# Varying a minibinder against an archaeal ZPR1-type protein

The target is a zinc finger ZPR1-type domain-containing protein from Archaea.

Target sequence: MNPEYPAPLTVTRNTCPLCCKELVTLWVPDDIPFFGEVMHITSLCDCGFKYSDTLILAQHEPVHYELKISGRDDLDARVVRSTSGTVRIPELGVDIEPGPASESFVSNVEGVLDRVEDILEMVTRWDEPDKTERAQELLCIIEKVKAGDFEITVIIEDPIGNSAIIATNAMRRGLTEKEAEGLRTGIVVFEKGEIE

Starting binder sequence: MHYEYIFIKDLGFVVAHAKQGKEHYFFGFELEEFDRNTDRISRIFQLPVEEMLRRFRSEFNLINVRIEHR

Computed backbone of the complex, before any changes:
């Protein structure tokens, strides 16, 4: 018996958005310890199109998580960000906020830092001298963090409560009503004519 | 299409990242302009790609526009 051989909850077939041929989607349930149930989605087409997403199946209360990244082991801390979750790294002056139709993800702190690095590297190529200099300083700091030589704080805040940092030394608290009201959730109010 | 906003507050600007399939769109905004127009920017992101690009280029003073095939 293959006890660690999870079967997908379902398989669906749709039209591939790139080539219009068959797109096969696997829906795989998972239960993240100390967080709750999620649904992993993987869509594949023979043309090479691939899509992955994670749906959060439980609703929680408005939440703030925070973790000090002091050593290399802290980089492996799991990060669950829902479509309403904001990530902050105060020492870098960086916030990652959800936009319309934002994706959920399950990653780790290093993956979050890799995302920030990608953006900063792009900024260095924009030929804006003052911005380039600061972006390069931030990139240097991130490399020190990855080496365990510089301490930062990773924060996730979610007014819906579906985000978390999963580590034994992470601080968790509820958001006040004022704090929750100040967060963007990616909700968009469409005006007449804007969609067409 | 999926969107997120990366605020780089020390630099005074925001990178808006939109992706659809293998196409990635990056728009650089001055932070003050983004803050004044957050809802409108979010609505423009919901438009078909050709119109989205037209509106952003004509209605805003973008620092940069980058389109990448990944």
């Amino acid at each position: 018996m293959n006890p660690e051989y999870p079967a997908p909850l379902t398989v669906t077939r749709n039209t591939c958005p790139l080539c219009c041929k068959e797109l096969v989607t696997l829906w795989v349930p998972d239960d993240i310890p100390f967080f709750g149930e999620v649904m992993h989605i993987t869509s594949l087409c023979d043309c090479g199109f691939k899509y992955s997403d994670t749906l959060i199946l439980a609703q929680h209360e408005p939440v703030h998580y925070e973790l000090k990244i002091s050593g290399r082991d802290d980089l492996d801390a799991r990060v669950v960000r829902s479509t309403s979750g904001t990530v902050r790294i105060p020492e870098l002056g960086v916030d990652i906020e959800p936009g319309p139709a934002s994706e959920s993800f399950v990653s780790n702190v290093e993956g979050v830092l890799d995302r920030v690095e990608d953006i900063l590297e792009m900024v260095t190529r924009w030929d804006e001298p003052d911005k380039t200099e600061r972006a390069q300083e931030l990139l240097c700091i991130i490399e020190k963090v990855k080496a365990g030589d510089f301490e930062i704080t990773v924060i996730i805040e979610d007014p819906i409560g579906n985000s978390a940092i999963i580590a034994t030394n992470a601080m968790r608290r509820g958001l006040t009503e004022k704090e929750a009201e100040g967060l963007r959730t990616g909700i968009v109010v469409f005006e007449k004519g804007e969609i067409e | 299409m999926h969107y997120e906003y990366i605020f780089i507050k020390d630099l005074g600007f925001v990178v808006a990242h939109a992706k659809q399939g293998k196409e990635h769109y990056f728009f650089g905004f001055e932070l003050e302009e983004f803050d004044r127009n957050t809802d409108r920017i979010s609505r423009i992101f919901q438009l078909p790609v050709e119109e989205m690009l037209r509106r952003f280029r004509s209605e805003f003073n973008l620092i940069n526009v980058r389109i990448e095939h990944r």

All structures and binding effects described here are computed, not measured.

## Round 1: F26V+S42H

Binder F26, on strand 3, lies against the target's helical residues I119 and M122, while binder S42, on the helix, touches target P100. What happens with valine and histidine in their places?

The pair is predicted to weaken binding, so the starting design remains the running best. V26 touches target M122 and W126 but loses I119, and H42 meets P100 and V188. Valine may be too small to cover the hydrophobic patch, although either substitution could be responsible.

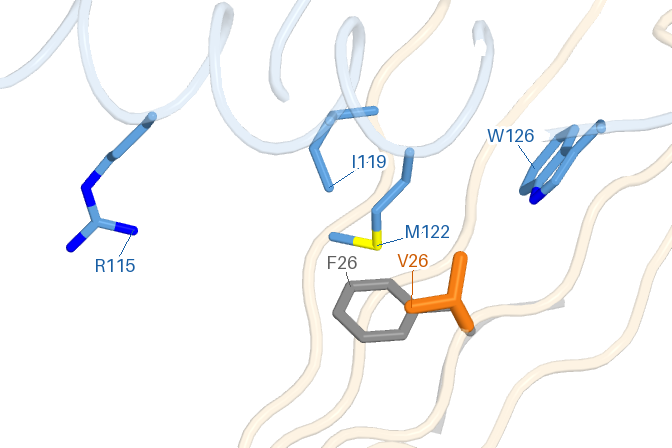
F26V, with the old side chain in gray, the new one in orange, and target I119, M122 and W126 in blue. Dashes in these pictures mark polar contacts in a single prediction; the description keeps to bonds found in a majority of the models.

## Round 2: F26E

How does glutamate compare with the binder's F26 ring against target I119 and M122?

Predicted binding weakens, and F26 stays. E26 only grazes M122, and binder I8 loses its contact with target L120. A charged carboxylate, costly to remove from water, probably suits this nonpolar surface poorly.

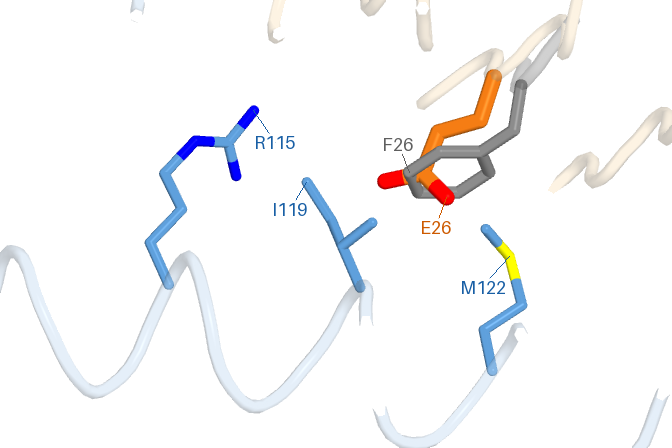
F26E beside target R115, I119 and M122.

## Round 3: F26Y

Tyrosine adds a hydroxyl to the same binder ring facing target I119 and M122. Does that matter?

Modelled binding is about the same, so the running best keeps F26. Y26 preserves both contacts, which suggests that the large ring is what counts here.

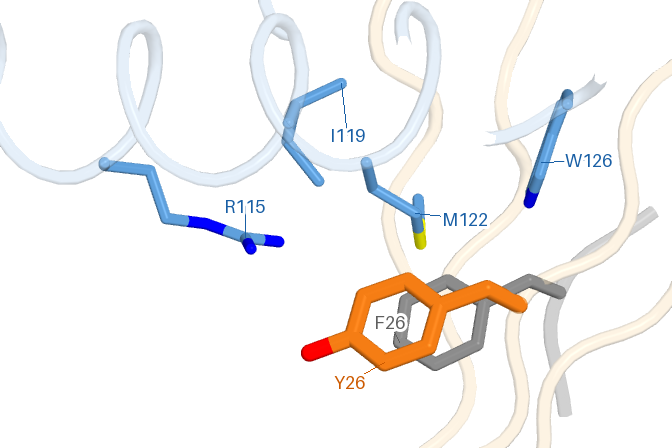
F26Y facing target I119, M122 and W126.

## Round 4: D10R

Binder D10, in the loop after strand 1, forms a salt bridge with target R134. What does reversing its charge do?

D10R is predicted to strengthen binding and joins the running best. The salt bridge goes, but R10 hydrogen-bonds to the backbone of target E91 and touches L92, while binder L11 gains contact with target A135. The loop may settle better without a negative charge near E91 and with a side chain that can donate a hydrogen bond.

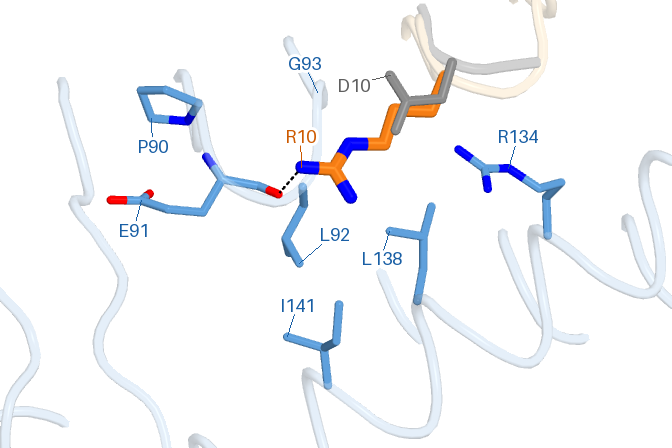
D10R among target E91, L92, R134 and L138.

## Round 5: E4N+T38Y

Binder E4, on strand 1, forms salt bridges with target R81 and R115 and touches I96. On the binder's helix, T38 just brushes target R184. How do asparagine and tyrosine fare there?

Together they strengthen predicted binding, and both are carried forward. N4 keeps the I96 contact and hydrogen-bonds to target R81 and S102. Y38 rests against R184 and hydrogen-bonds to the backbone of target G186, while binder D35 gains a salt bridge to R184. These contacts may outweigh those E4 gives up, but neither substitution can be credited alone.

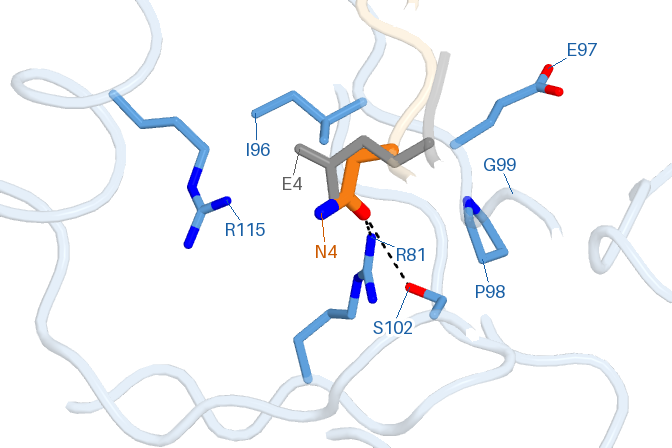
E4N with target R81, I96, S102 and R115.

## Round 6: Y5W

Binder Y5 pairs its backbone with that of target E97 and lies over G99 and P100. What follows from a larger ring?

Computed binding hardly moves, and Y5 is retained. W5 keeps those interactions and adds packing against E97. The backbone pairing, available to either residue, may matter more than ring size.

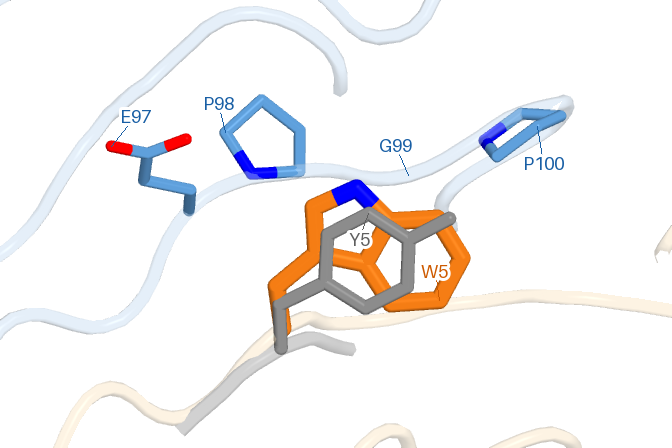
Y5W along target E97, P98, G99 and P100.

## Round 7: V15I

On strand 2, binder V15 meets target I119, M122 and W126. Does one more carbon make a difference?

The prediction is essentially unchanged, so V15 stays. I15 touches the same residues, suggesting that valine already fills this spot adequately.

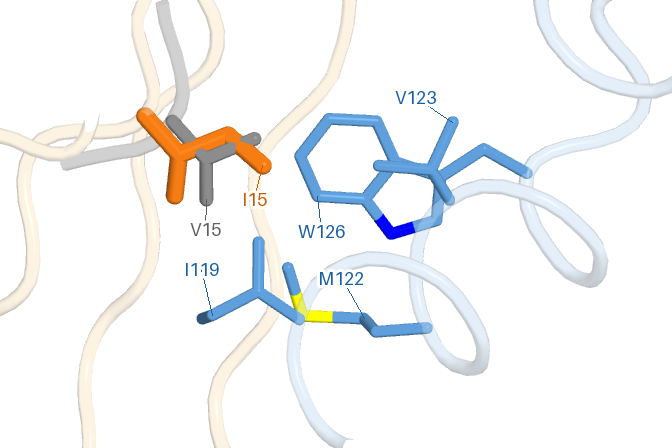
V15I against target I119, M122, V123 and W126.

## Round 8: R10N

In the running best, binder R10 hydrogen-bonds to the backbone of target E91, touches L138 and bonds to R134 through its own backbone. What if it becomes a short, neutral asparagine?

Binding is predicted to hold steady, and R10 remains. N10 hydrogen-bonds to the backbone of target L92 instead. The gain in round 4 therefore seems to come from removing aspartate or reaching the target's backbone, more than from positive charge.

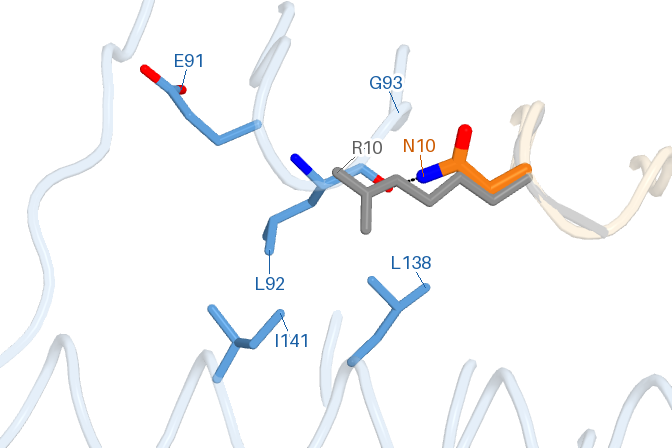
R10N near target E91, L92 and L138.

## Round 9: N4R+F45E

Binder N4 hydrogen-bonds to target R81 and S102 and touches I96, while F45, on the binder's helix, skims target P100. What comes of putting a charge at each position?

The combination weakens modelled binding and is set aside. R4 loses asparagine's hydrogen bonds and sits near target R115, a like charge. E45 contacts P100, and binder Y38 loses its bond to target G186. Repulsion at position 4 is a plausible cause, though a carboxylate against proline may also contribute.

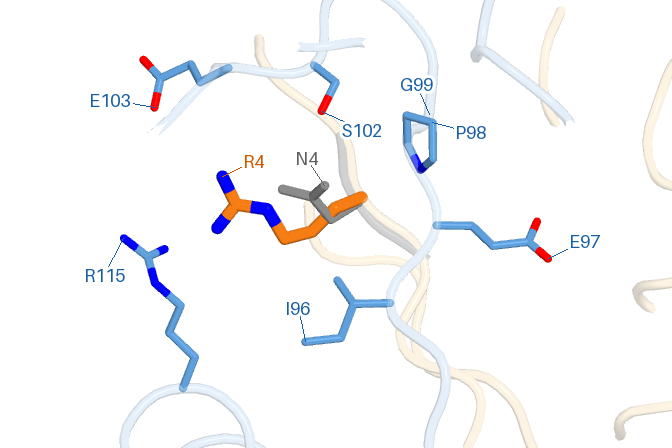
N4R with target I96, S102 and R115.

## Round 10: F13I

Binder F13, on strand 2, sits among target V123, W126 and K131. How does a branched aliphatic side chain compare?

F13I is predicted to strengthen binding and enters the running best. I13 has the same partners, but nearby the binder's strand 4 gains contacts: I63 touches target W126, N64 hydrogen-bonds to it, and R66 meets target M122. The smaller residue may let the sheet sit closer, offsetting a lost hydrogen bond between the backbone of binder L11 and target K131.

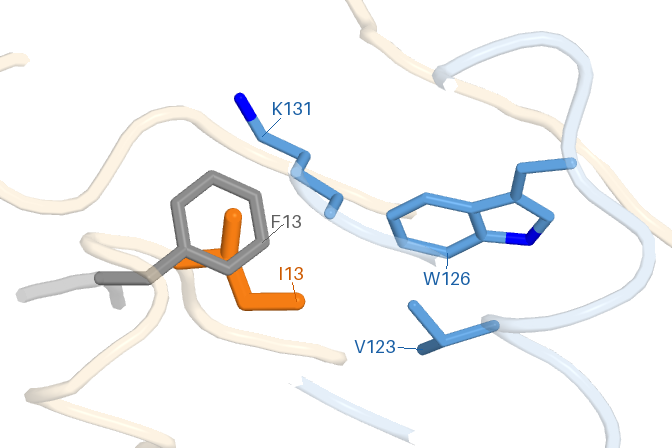
F13I among target V123, W126 and K131.

## Round 11: S42V+N64I

Binder S42 touches target P100, and binder N64 both touches and hydrogen-bonds to target W126. What happens when these polar residues turn hydrophobic?

Weaker binding is predicted, so neither substitution is kept. V42 contacts target V188 in place of P100, and I64 stays against W126 without the hydrogen bond. Contacts along the binder's strand 1 also shift. The missing bond or the rearrangement around P100 could explain the loss, and this round cannot separate them.

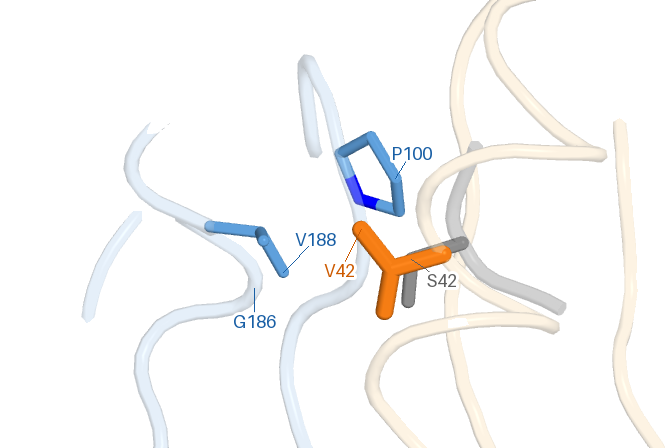
S42V near target P100, G186 and V188.

## Round 12: R43M

On the binder's helix, R43 leans against target F190. What is the effect of uncharged methionine?

Predicted binding stays level, and R43 is kept. M43 also reaches F190, so a long side chain appears sufficient for that contact, with or without a charge.

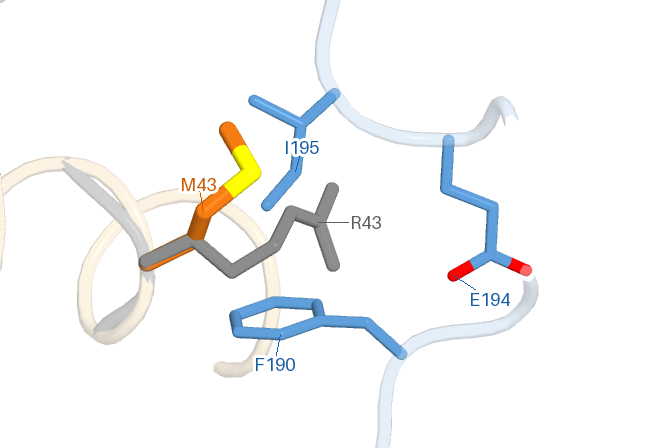
R43M near target F190 and E194, with the old binder overlaid on the new pose.

## Round 13: E30Q

Binder E30, on strand 3, forms a salt bridge with target K131. How does its neutral counterpart perform?

Computed binding is much the same, leaving E30 in place. Q30 makes only glancing contact with K131. The salt bridge probably adds little, as is common when water competes for the charges.

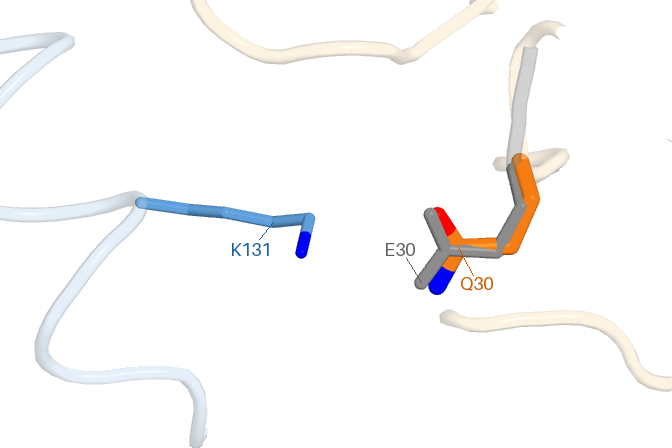
E30Q beside target K131.

## Round 14: F7L+L11V

Binder F7, on strand 1, pairs with the backbone of target D95 and lies against D95 and E97. In the following loop, L11 touches target R134 and A135. What does shrinking both do?

There is no clear change in predicted binding, and neither is adopted. L7 keeps the backbone bond and the E97 contact, while V11 meets target K131 and R134. Both positions seem to tolerate smaller hydrophobic residues, although opposite effects could be cancelling.

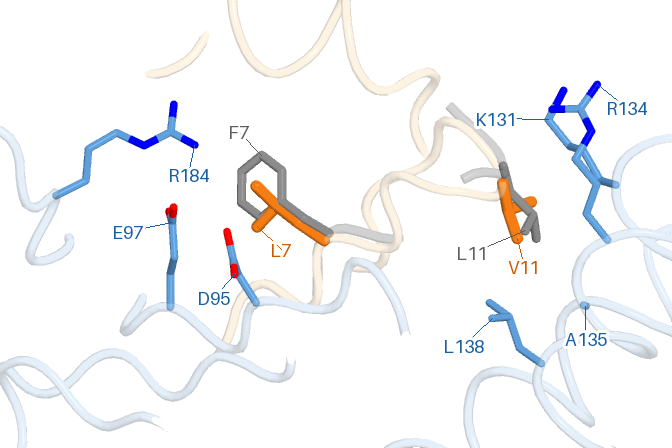
F7L+L11V with target D95, E97, K131, R134 and A135.

## Round 15: Y3V

Binder Y3, on strand 1, lies against target G99 and P100, and its backbone hydrogen-bonds to S102 and to the backbone of G99. How does valine fare here?

Y3V is predicted to strengthen binding and is kept. V3 still touches G99 and P100 and now pairs with the backbones of both, giving up the S102 bond. Valine favors strand conformations, which may improve the pairing. On the binder's helix, Q46 moves from target P100 to V188, while D35 and Y38 lose their respective polar links to target R184 and G186.

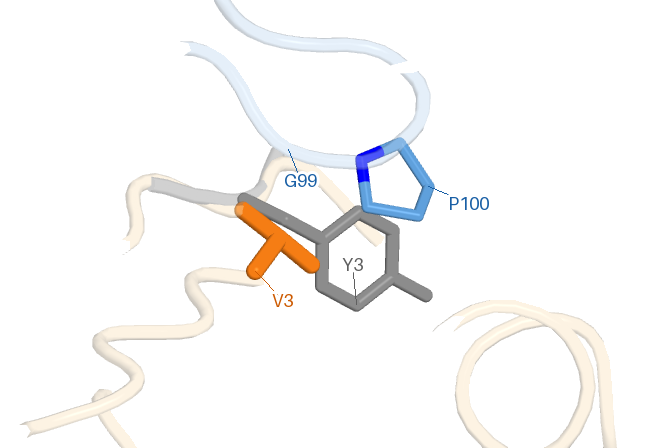
Y3V at target G99 and P100, with the old binder overlaid on the new pose.

## What this target wants from a binder

The best design overall carries Y3V+E4N+D10R+F13I+T38Y and is predicted to bind far more strongly than the start.

Final binder sequence: MHVNYIFIKRLGIVVAHAKQGKEHYFFGFELEEFDRNYDRISRIFQLPVEEMLRRFRSEFNLINVRIEHR

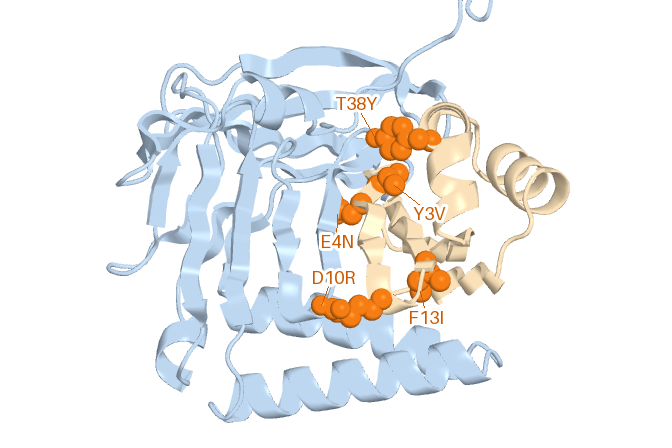
The final complex, with the target in pale blue, the binder in pale orange and side chains that differ from the start as orange spheres.

The predictions favor a binder whose positions 3, 5, 7 and 9 pair with the target's backbone between G93 and P100. Valine suits position 3, and either tyrosine or tryptophan suits 5. Asparagine at 4, bonding to target R81 and S102, is favored jointly with tyrosine at 38, against target R184. At binder position 10, arginine or asparagine is preferable to aspartate.

Against the target's I119, M122, V123 and W126, the predictions favor well-sized hydrophobic residues: isoleucine at 13, valine or isoleucine at 15, and an aromatic ring at 26.

They argue against acidic residues at binder positions 10 and 26. With less certainty, since these were tested only in pairs, they also disfavor valine at 26 with histidine at 42, arginine at 4 with glutamate at 45, and hydrophobic replacements for S42 and N64. Overall, backbone pairing and hydrophobic fit appear to matter more to predicted binding than preserving salt bridges.